# Mutating a nanobody against a CopG family protein

The target is a CopG family ribbon-helix-helix protein from Desulfolutivibrio: MNAYPALFERNEKGGFVVSFPDLPGCFTEGDTEVEAMTMAVDAMDGYLGLLRSNGEDVPVPSPLSGVAVPPGGFLALVPVPGNDPEPIPVRISVSINQKLLTDIDRRAKREGMTRSGFLAAGARQLLRQLQE

The starting binder is a nanobody: QVQLVETGGGLVQAGGSLRLSCAASGNTFGINSMGWYRQAPGKQRELVAAIARRGYTNYADSVQGRFTISRDNAKNAVYLQMNSLTPEDTAVYFCNALRMDRSSGRFYEAYWGQGTQVTVSS

Backbone model:
Amino acid sequence: MNAYPALFERNEKGGFVVSFPDLPGCFTEGDTEVEAMTMAVDAMDGYLGLLRSNGEDVPVPSPLSGVAVPPGGFLALVPVPGNDPEPIPVRISVSINQKLLTDIDRRAKREGMTRSGFLAAGARQLLRQLQE
Amino acid sequence: QVQLVETGGGLVQAGGSLRLSCAASGNTFGINSMGWYRQAPGKQRELVAAIARRGYTNYADSVQGRFTISRDNAKNAVYLQMNSLTPEDTAVYFCNALRMDRSSGRFYEAYWGQGTQVTVSS
């Protein structure tokens, strides 16, 4: 999952202004840290969508250690919602009904797939069907 | 639909100054971020400076302290004062504007000007 560093700074009314060192012109605000993060996710996601629709490469996220922080500000990583899976798989733990899992494994074997490959393929299909 | 018109480019000697202007017209409701990008021959377009509707700014490191961005919200205009110019500042400068959905803060439309040439001679 990709994430971009964002700089959170207090504004004059006690809330936060958010900016992205890697995404010039992507600004937003929130009255609380939680609201500012929520707004930052939406602003960033829209901004990245605009870059892609214009045929531009999205910037590579900077590491947090490489970003200067003005006094009174702080950095946080803002995750990219719905980002396509990285080539590096993530291990997770899930609970699945035993009968369903048996059916999954049987069909995956028939199709020449691993359990994780089958689950990922199913999730991709469902996401396409639920297009937002 | 938004149209962006840049003015103020030209030829200038190293160490000199120029002031770029860009005015937005048309349906400007929701325009939030405005700014300037530049593209030198053979290079990717890069940020020079951006400014939010409420005046927050960011600048490329290469122009920090030399360039100042400002805006006039009533006119939907953005300005770039460029001081201490060097030949490395030679590029086509593009005005940019981003439209934001006020309820979510999501940017969903981007507009670009035609560009104005800035040439800095040695």

The site combines target strands bearing Val17, Ser19, Phe27 and Glu29, a loop including Pro24 to Cys26, and a helical face from Met39 to Leu50. Numbering is sequential along each chain, with no antibody scheme, and every mutation is in the binder. All structures and effects on binding here are computed by a predictive model, not measured.

## CDR3 and the target helix

What happens with serine in place of Arg106 and proline in place of Phe107?

The calculation disfavors this CDR3 pair. Arg106 forms a salt bridge with target Asp45, while Phe107 rests against target Cys26, Phe27 and Ala43. The mutant cannot be placed reliably. Losing the charge, losing the ring or constraining the backbone could each be responsible.

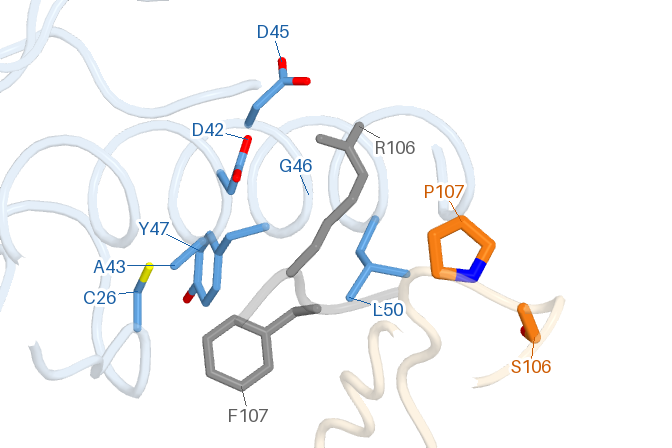
Ser106 and Pro107 near target Cys26, Ala43 and Asp45, with old side chains gray, new ones orange and target residues blue. Throughout, dashed lines are the polar contacts of just the one model drawn; a bond that most other predictions lack is treated as absent in the text.

What about glutamate in place of Gly105?

It is computed to be strongly unfavorable. This CDR3 glycine only grazes target Thr28, Met39 and Ala43, and the mutant has no dependable docking position. There may be too little room for a side chain, particularly a charged one.

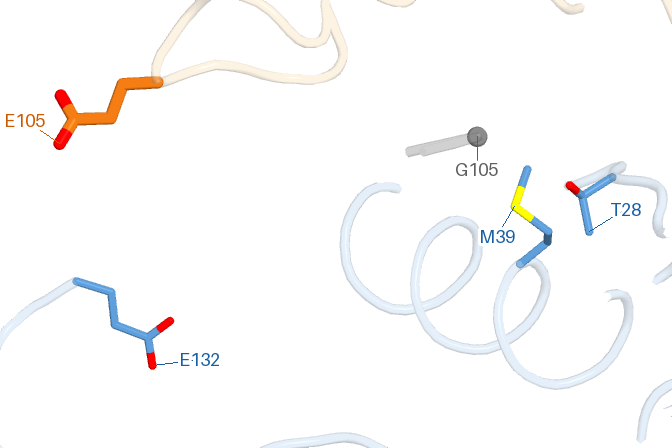
Glutamate in place of Gly105, near target Thr28, Met39 and Glu132.

How do glutamate in place of Thr57 and tyrosine in place of Gly105 fare?

They are disfavored, so the starting design stands. Thr57, in CDR2, has only marginal contact with target Phe27, and the mutant's placement is uncertain. Crowding at position 105 would fit again, but the two mutations cannot be separated.

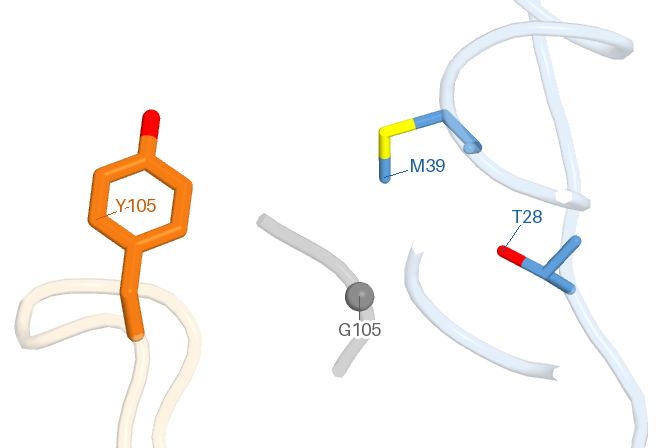
Tyrosine in place of Gly105, near target Thr28 and Met39.

## CDR2 and CDR3 around target Phe27

What follows from tyrosine in place of both Arg54 and Phe107?

This mutant is strongly favored by the calculation and becomes the best design so far. In CDR2, Arg54's salt bridge to target Glu29 gives way to a ring that lies against target Val17 and Glu29, with a hydrogen bond to the target's Thr28 backbone. Tyr107 keeps the phenylalanine's contacts, reaches target Tyr47 and hydrogen-bonds to the target's Phe27 backbone. Binder Tyr56 also meets target Glu9. Each new tyrosine plausibly helps by combining a broad surface with a polar anchor, though neither is tested alone.

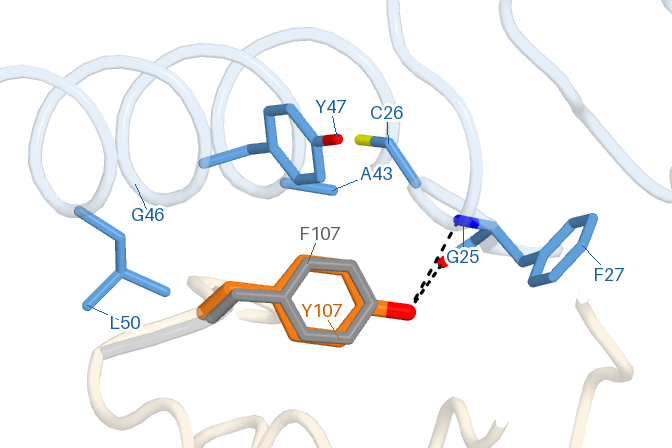
Tyrosine in place of Phe107, among target Cys26, Phe27, Ala43 and Tyr47.

What about tyrosine in place of Ser104 and histidine in place of Tyr107?

The result is strongly unfavorable in the calculation. Ser104 only skims target Met39 and Asp42, whereas Tyr107 is closely engaged, and neither replacement holds a lasting contact. The binder shifts, bringing other CDR3 residues against the target helix. These new contacts apparently cannot make up for those lost.

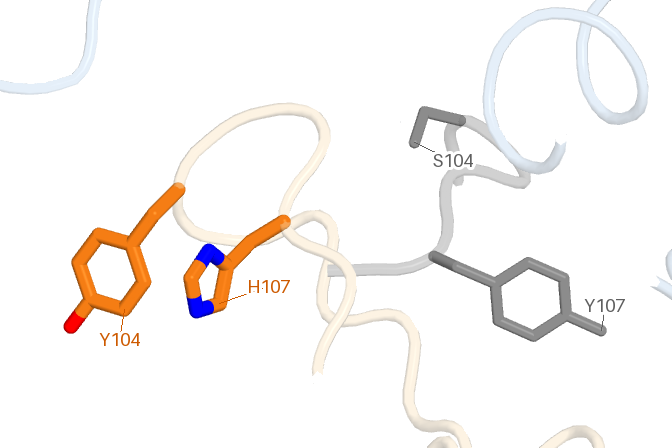
Tyrosine in place of Ser104 and histidine in place of Tyr107.

What does asparagine in place of Ser103 do?

It is computed to be about neutral and is not kept. Neither residue at this CDR3 position makes sustained contact with the target, which probably explains the indifference.

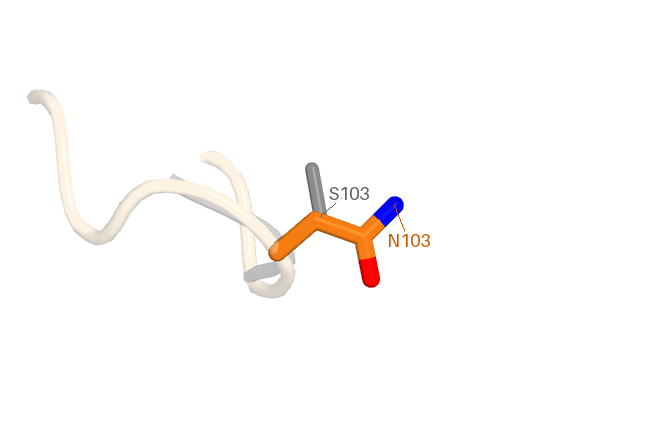
Asparagine in place of Ser103.

And alanine in place of Tyr107?

The calculation strongly disfavors it. The tyrosine's backbone hydrogen bond and its contacts across target loop, strand and helix dwindle to a faint touch on target Gly46. The binder shifts, its Ala110 meeting target Leu50 while its Arg106 leaves target Asp42 and Gly46. This single mutation suggests that the large ring holds CDR3 in position.

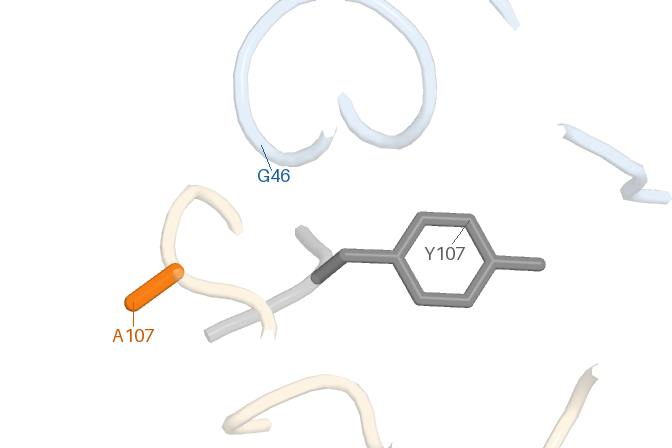
Alanine in place of Tyr107, near target Gly46.

## CDR1 and CDR2 beside target Gly25 and Phe27

How does phenylalanine in place of Ala52 fare?

It is computed to be highly unfavorable. The methyl group of this CDR2 alanine sits directly against target Phe27, and no reliable arrangement emerges for the mutant. A ring probably overfills the space.

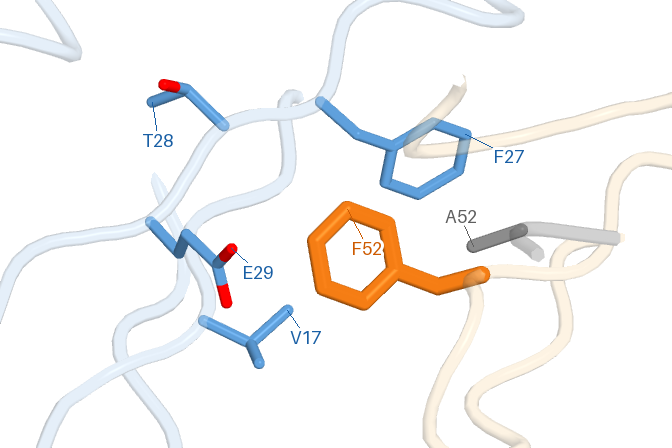
Phenylalanine in place of Ala52, near target Val17, Phe27 and Glu29.

What happens with leucine in place of Ser33?

This too is strongly disfavored. Ser33, in CDR1, nestles against target Gly25 and Phe27 and hydrogen-bonds to that glycine's backbone. The mutant's placement is unresolved, but leucine is bulkier and has no hydroxyl, and either difference could matter.

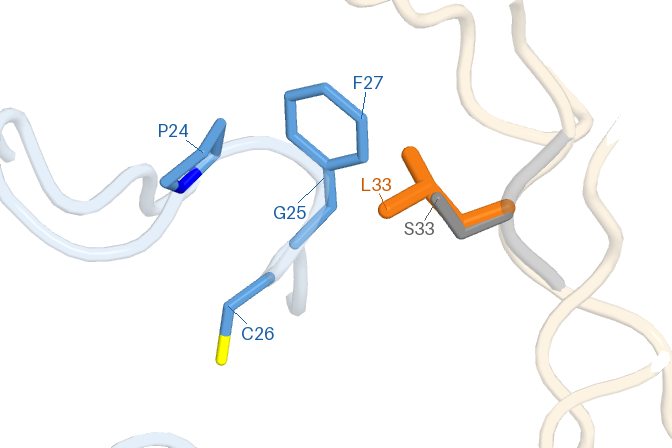
Leucine in place of Ser33, near target Pro24 to Phe27.

## CDR2 and CDR3 across the strands and helix

What about threonine in place of Ser104, leucine in place of Gly105 and phenylalanine in place of Tyr107?

Together they are strongly disfavored by the calculation. In the best design so far, Gly105 makes a backbone-to-backbone hydrogen bond with target Ala43, while Ser104 is peripheral. Leucine might obstruct that close approach, and phenylalanine lacks the tyrosine's hydroxyl. Without a trustworthy model of the complex, the cause stays open.

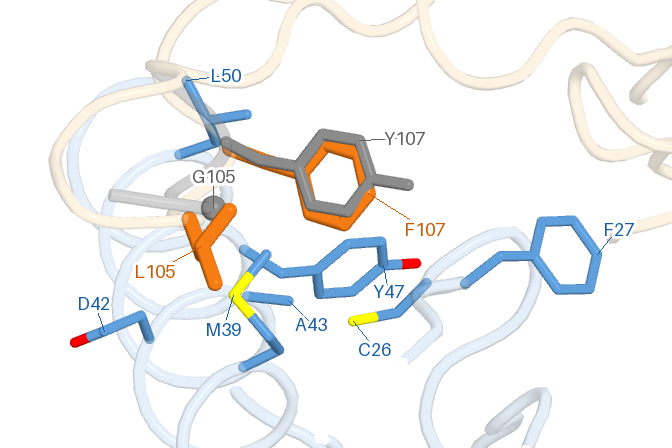
Leu105 and Phe107 near target Phe27, Met39, Ala43 and Tyr47.

What comes of leucine in place of Tyr56 and phenylalanine in place of Tyr107?

The pair is computed to be unfavorable. Leu56 keeps the contact with target Val17 and trades target Glu9 for Ser19 and Phe27. Phe107 retains the tyrosine's neighbors but loses the hydrogen bond to the target's Phe27 backbone. That hints at a useful hydroxyl, although position 56 may contribute.

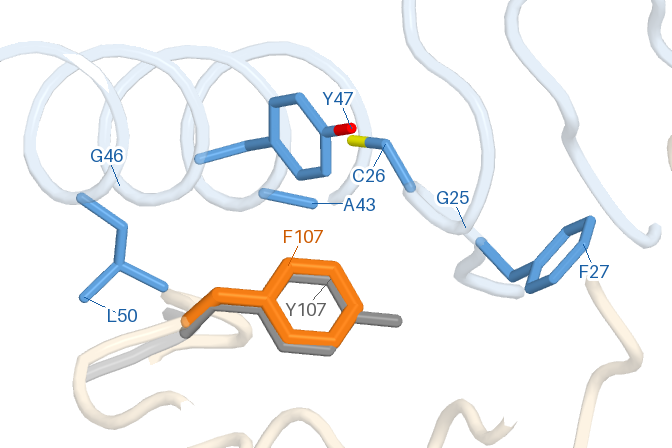
Phenylalanine in place of Tyr107, among target Cys26, Phe27, Ala43 and Tyr47.

What does aspartate in place of Asn58 do?

The calculation favors it, and it joins the best design so far. Both residues at this CDR2 position lie against target Phe27, but only asparagine hydrogen-bonds to the target's Gly25 backbone. The contacts do not explain the gain.

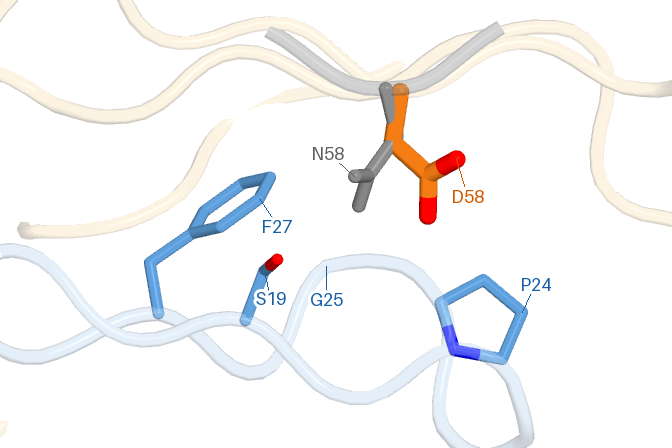
Aspartate in place of Asn58, near target Ser19, Gly25 and Phe27.

How about valine in place of Tyr56, serine in place of Arg106 and proline in place of Ala110?

This mutant is heavily disfavored. Tyr56 by now hydrogen-bonds to target Glu9 and Ser19, Arg106 pairs with target Asp45, and Ala110 brushes target Leu50. No credible docking emerges. The shorter residues probably forfeit those polar links, and proline may distort CDR3.

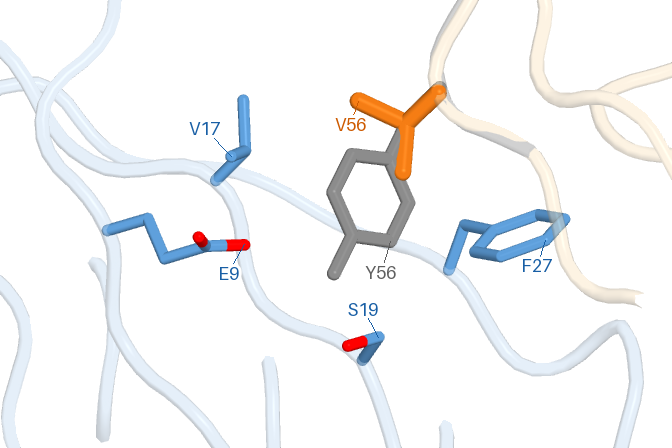
Valine in place of Tyr56, near target Glu9, Val17, Ser19 and Phe27.

What about glutamine in place of both Tyr56 and Asp58, with asparagine in place of Tyr108?

The combination is computed to be favorable, and all three are carried forward. Gln56 gives up target Glu9 but still touches target Val17 and Phe27 and hydrogen-bonds to target Ser19. Gln58 stays against target Phe27 and adds hydrogen bonds to the target backbone at Phe20 and Gly25, plausibly because it is longer than aspartate and can act as a donor. Position 108, in CDR3, remains at the fringe of target Leu50. The binder also shifts, so no single mutation can claim the gain.

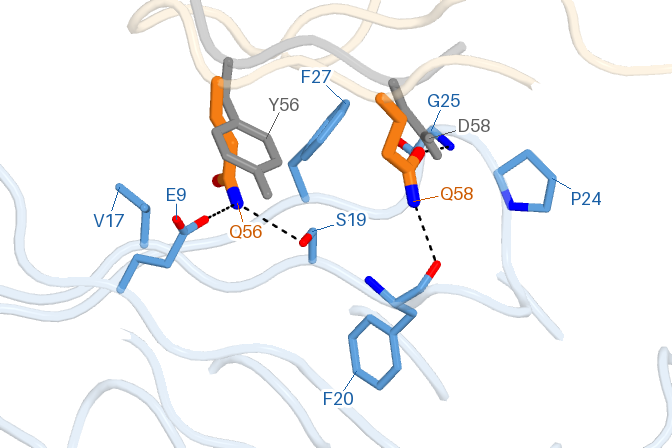
Gln56 and Gln58 near target Val17, Ser19, Phe20, Gly25 and Phe27.

## The CDRs along the target loop and strands

How does phenylalanine in place of Ala52 fare alongside these glutamines?

Again the calculation strongly disfavors it. Where alanine touches target Phe27, the ring also reaches target Val17 and Glu29, but the binder docks differently. The likely reading is that the ring does not fit the earlier arrangement.

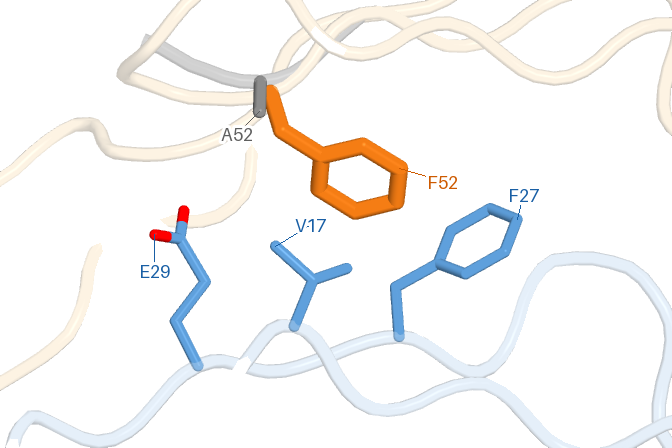
Phenylalanine in place of Ala52, beside target Val17, Phe27 and Glu29.

What happens with threonine in place of Ser33 and tyrosine in place of Gln58?

The computed effect is unfavorable. Thr33 preserves the hydrogen bond to target Gly25 and presses against it and target Phe27. Tyr58 rests on target Pro24, abandoning the glutamine's backbone bonds, and binder positions 50, 58 and 107 lose their packing with target Phe27. The contacts point more toward position 58, though it is not isolated.

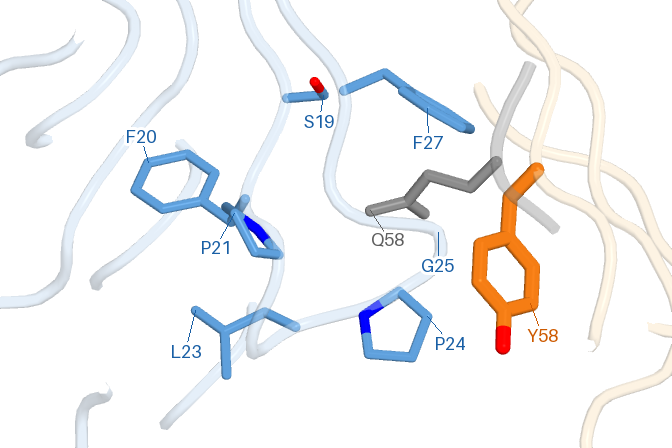
Tyrosine in place of Gln58, near target Phe20, Pro24, Gly25 and Phe27.

What about arginine in place of Tyr54, tyrosine in place of Gln56 and phenylalanine in place of Tyr107?

Restoring these starting residues is disfavored by the calculation. Arg54 regains its salt bridge with target Glu29 but approaches the like charge of target Lys13. Tyr56 keeps only target Val17, and Phe107 loses its packing and hydrogen bond with target Phe27. A new salt bridge between binder Glu109 and target Arg128 apparently does not compensate.

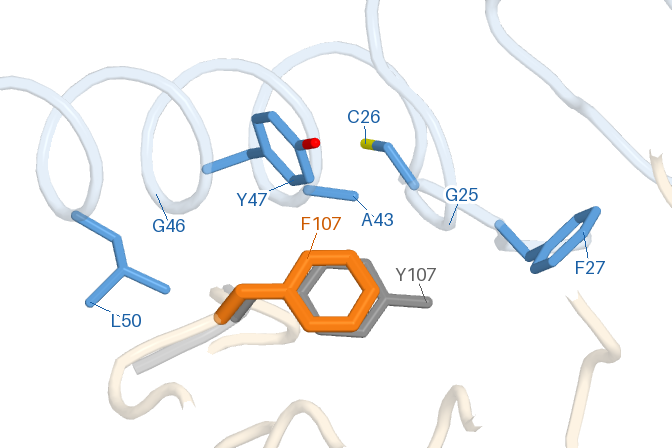
Phenylalanine in place of Tyr107, near target Cys26, Phe27, Ala43 and Tyr47.

## The whole interface

The best design overall carries Tyr54, Gln56, Gln58, Tyr107 and Asn108. The calculation strongly favors it over the start and predicts its interface with confidence.

Its sequence is: QVQLVETGGGLVQAGGSLRLSCAASGNTFGINSMGWYRQAPGKQRELVAAIARYGQTQYADSVQGRFTISRDNAKNAVYLQMNSLTPEDTAVYFCNALRMDRSSGRYNEAYWGQGTQVTVSS

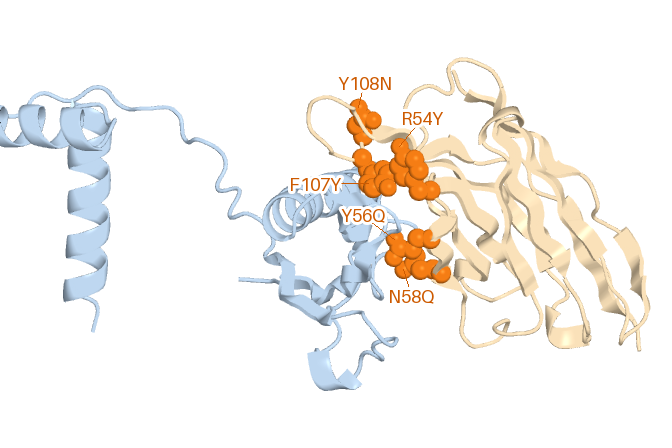
The final complex, with the target pale blue, the binder pale orange and side chains that differ from the start as orange spheres.

What does this target want from a binder?

The predictions favor surrounding target Phe27 while hydrogen-bonding to the nearby backbone. In CDR3, that means tyrosine at 107 to span strand and helix, glycine at 105 for a close approach, and arginine at 106 opposite target Asp45. In CDR2, they favor a small alanine at 52, with tyrosine at 54 and glutamines at 56 and 58. Support for those last three, and for Arg106, comes only from combined mutations. In CDR1, a small hydroxyl-bearing residue at 33 suits the target's Gly25 backbone. Binder Asn32, Tyr37, Leu47, Ala50 and Leu98 complete the modelled interface but are untested.

The predictions argue against bulk at binder positions 33, 52 and 105, and against shrinking Tyr107. Every mutant that takes away its hydroxyl is also disfavored, though always alongside other changes.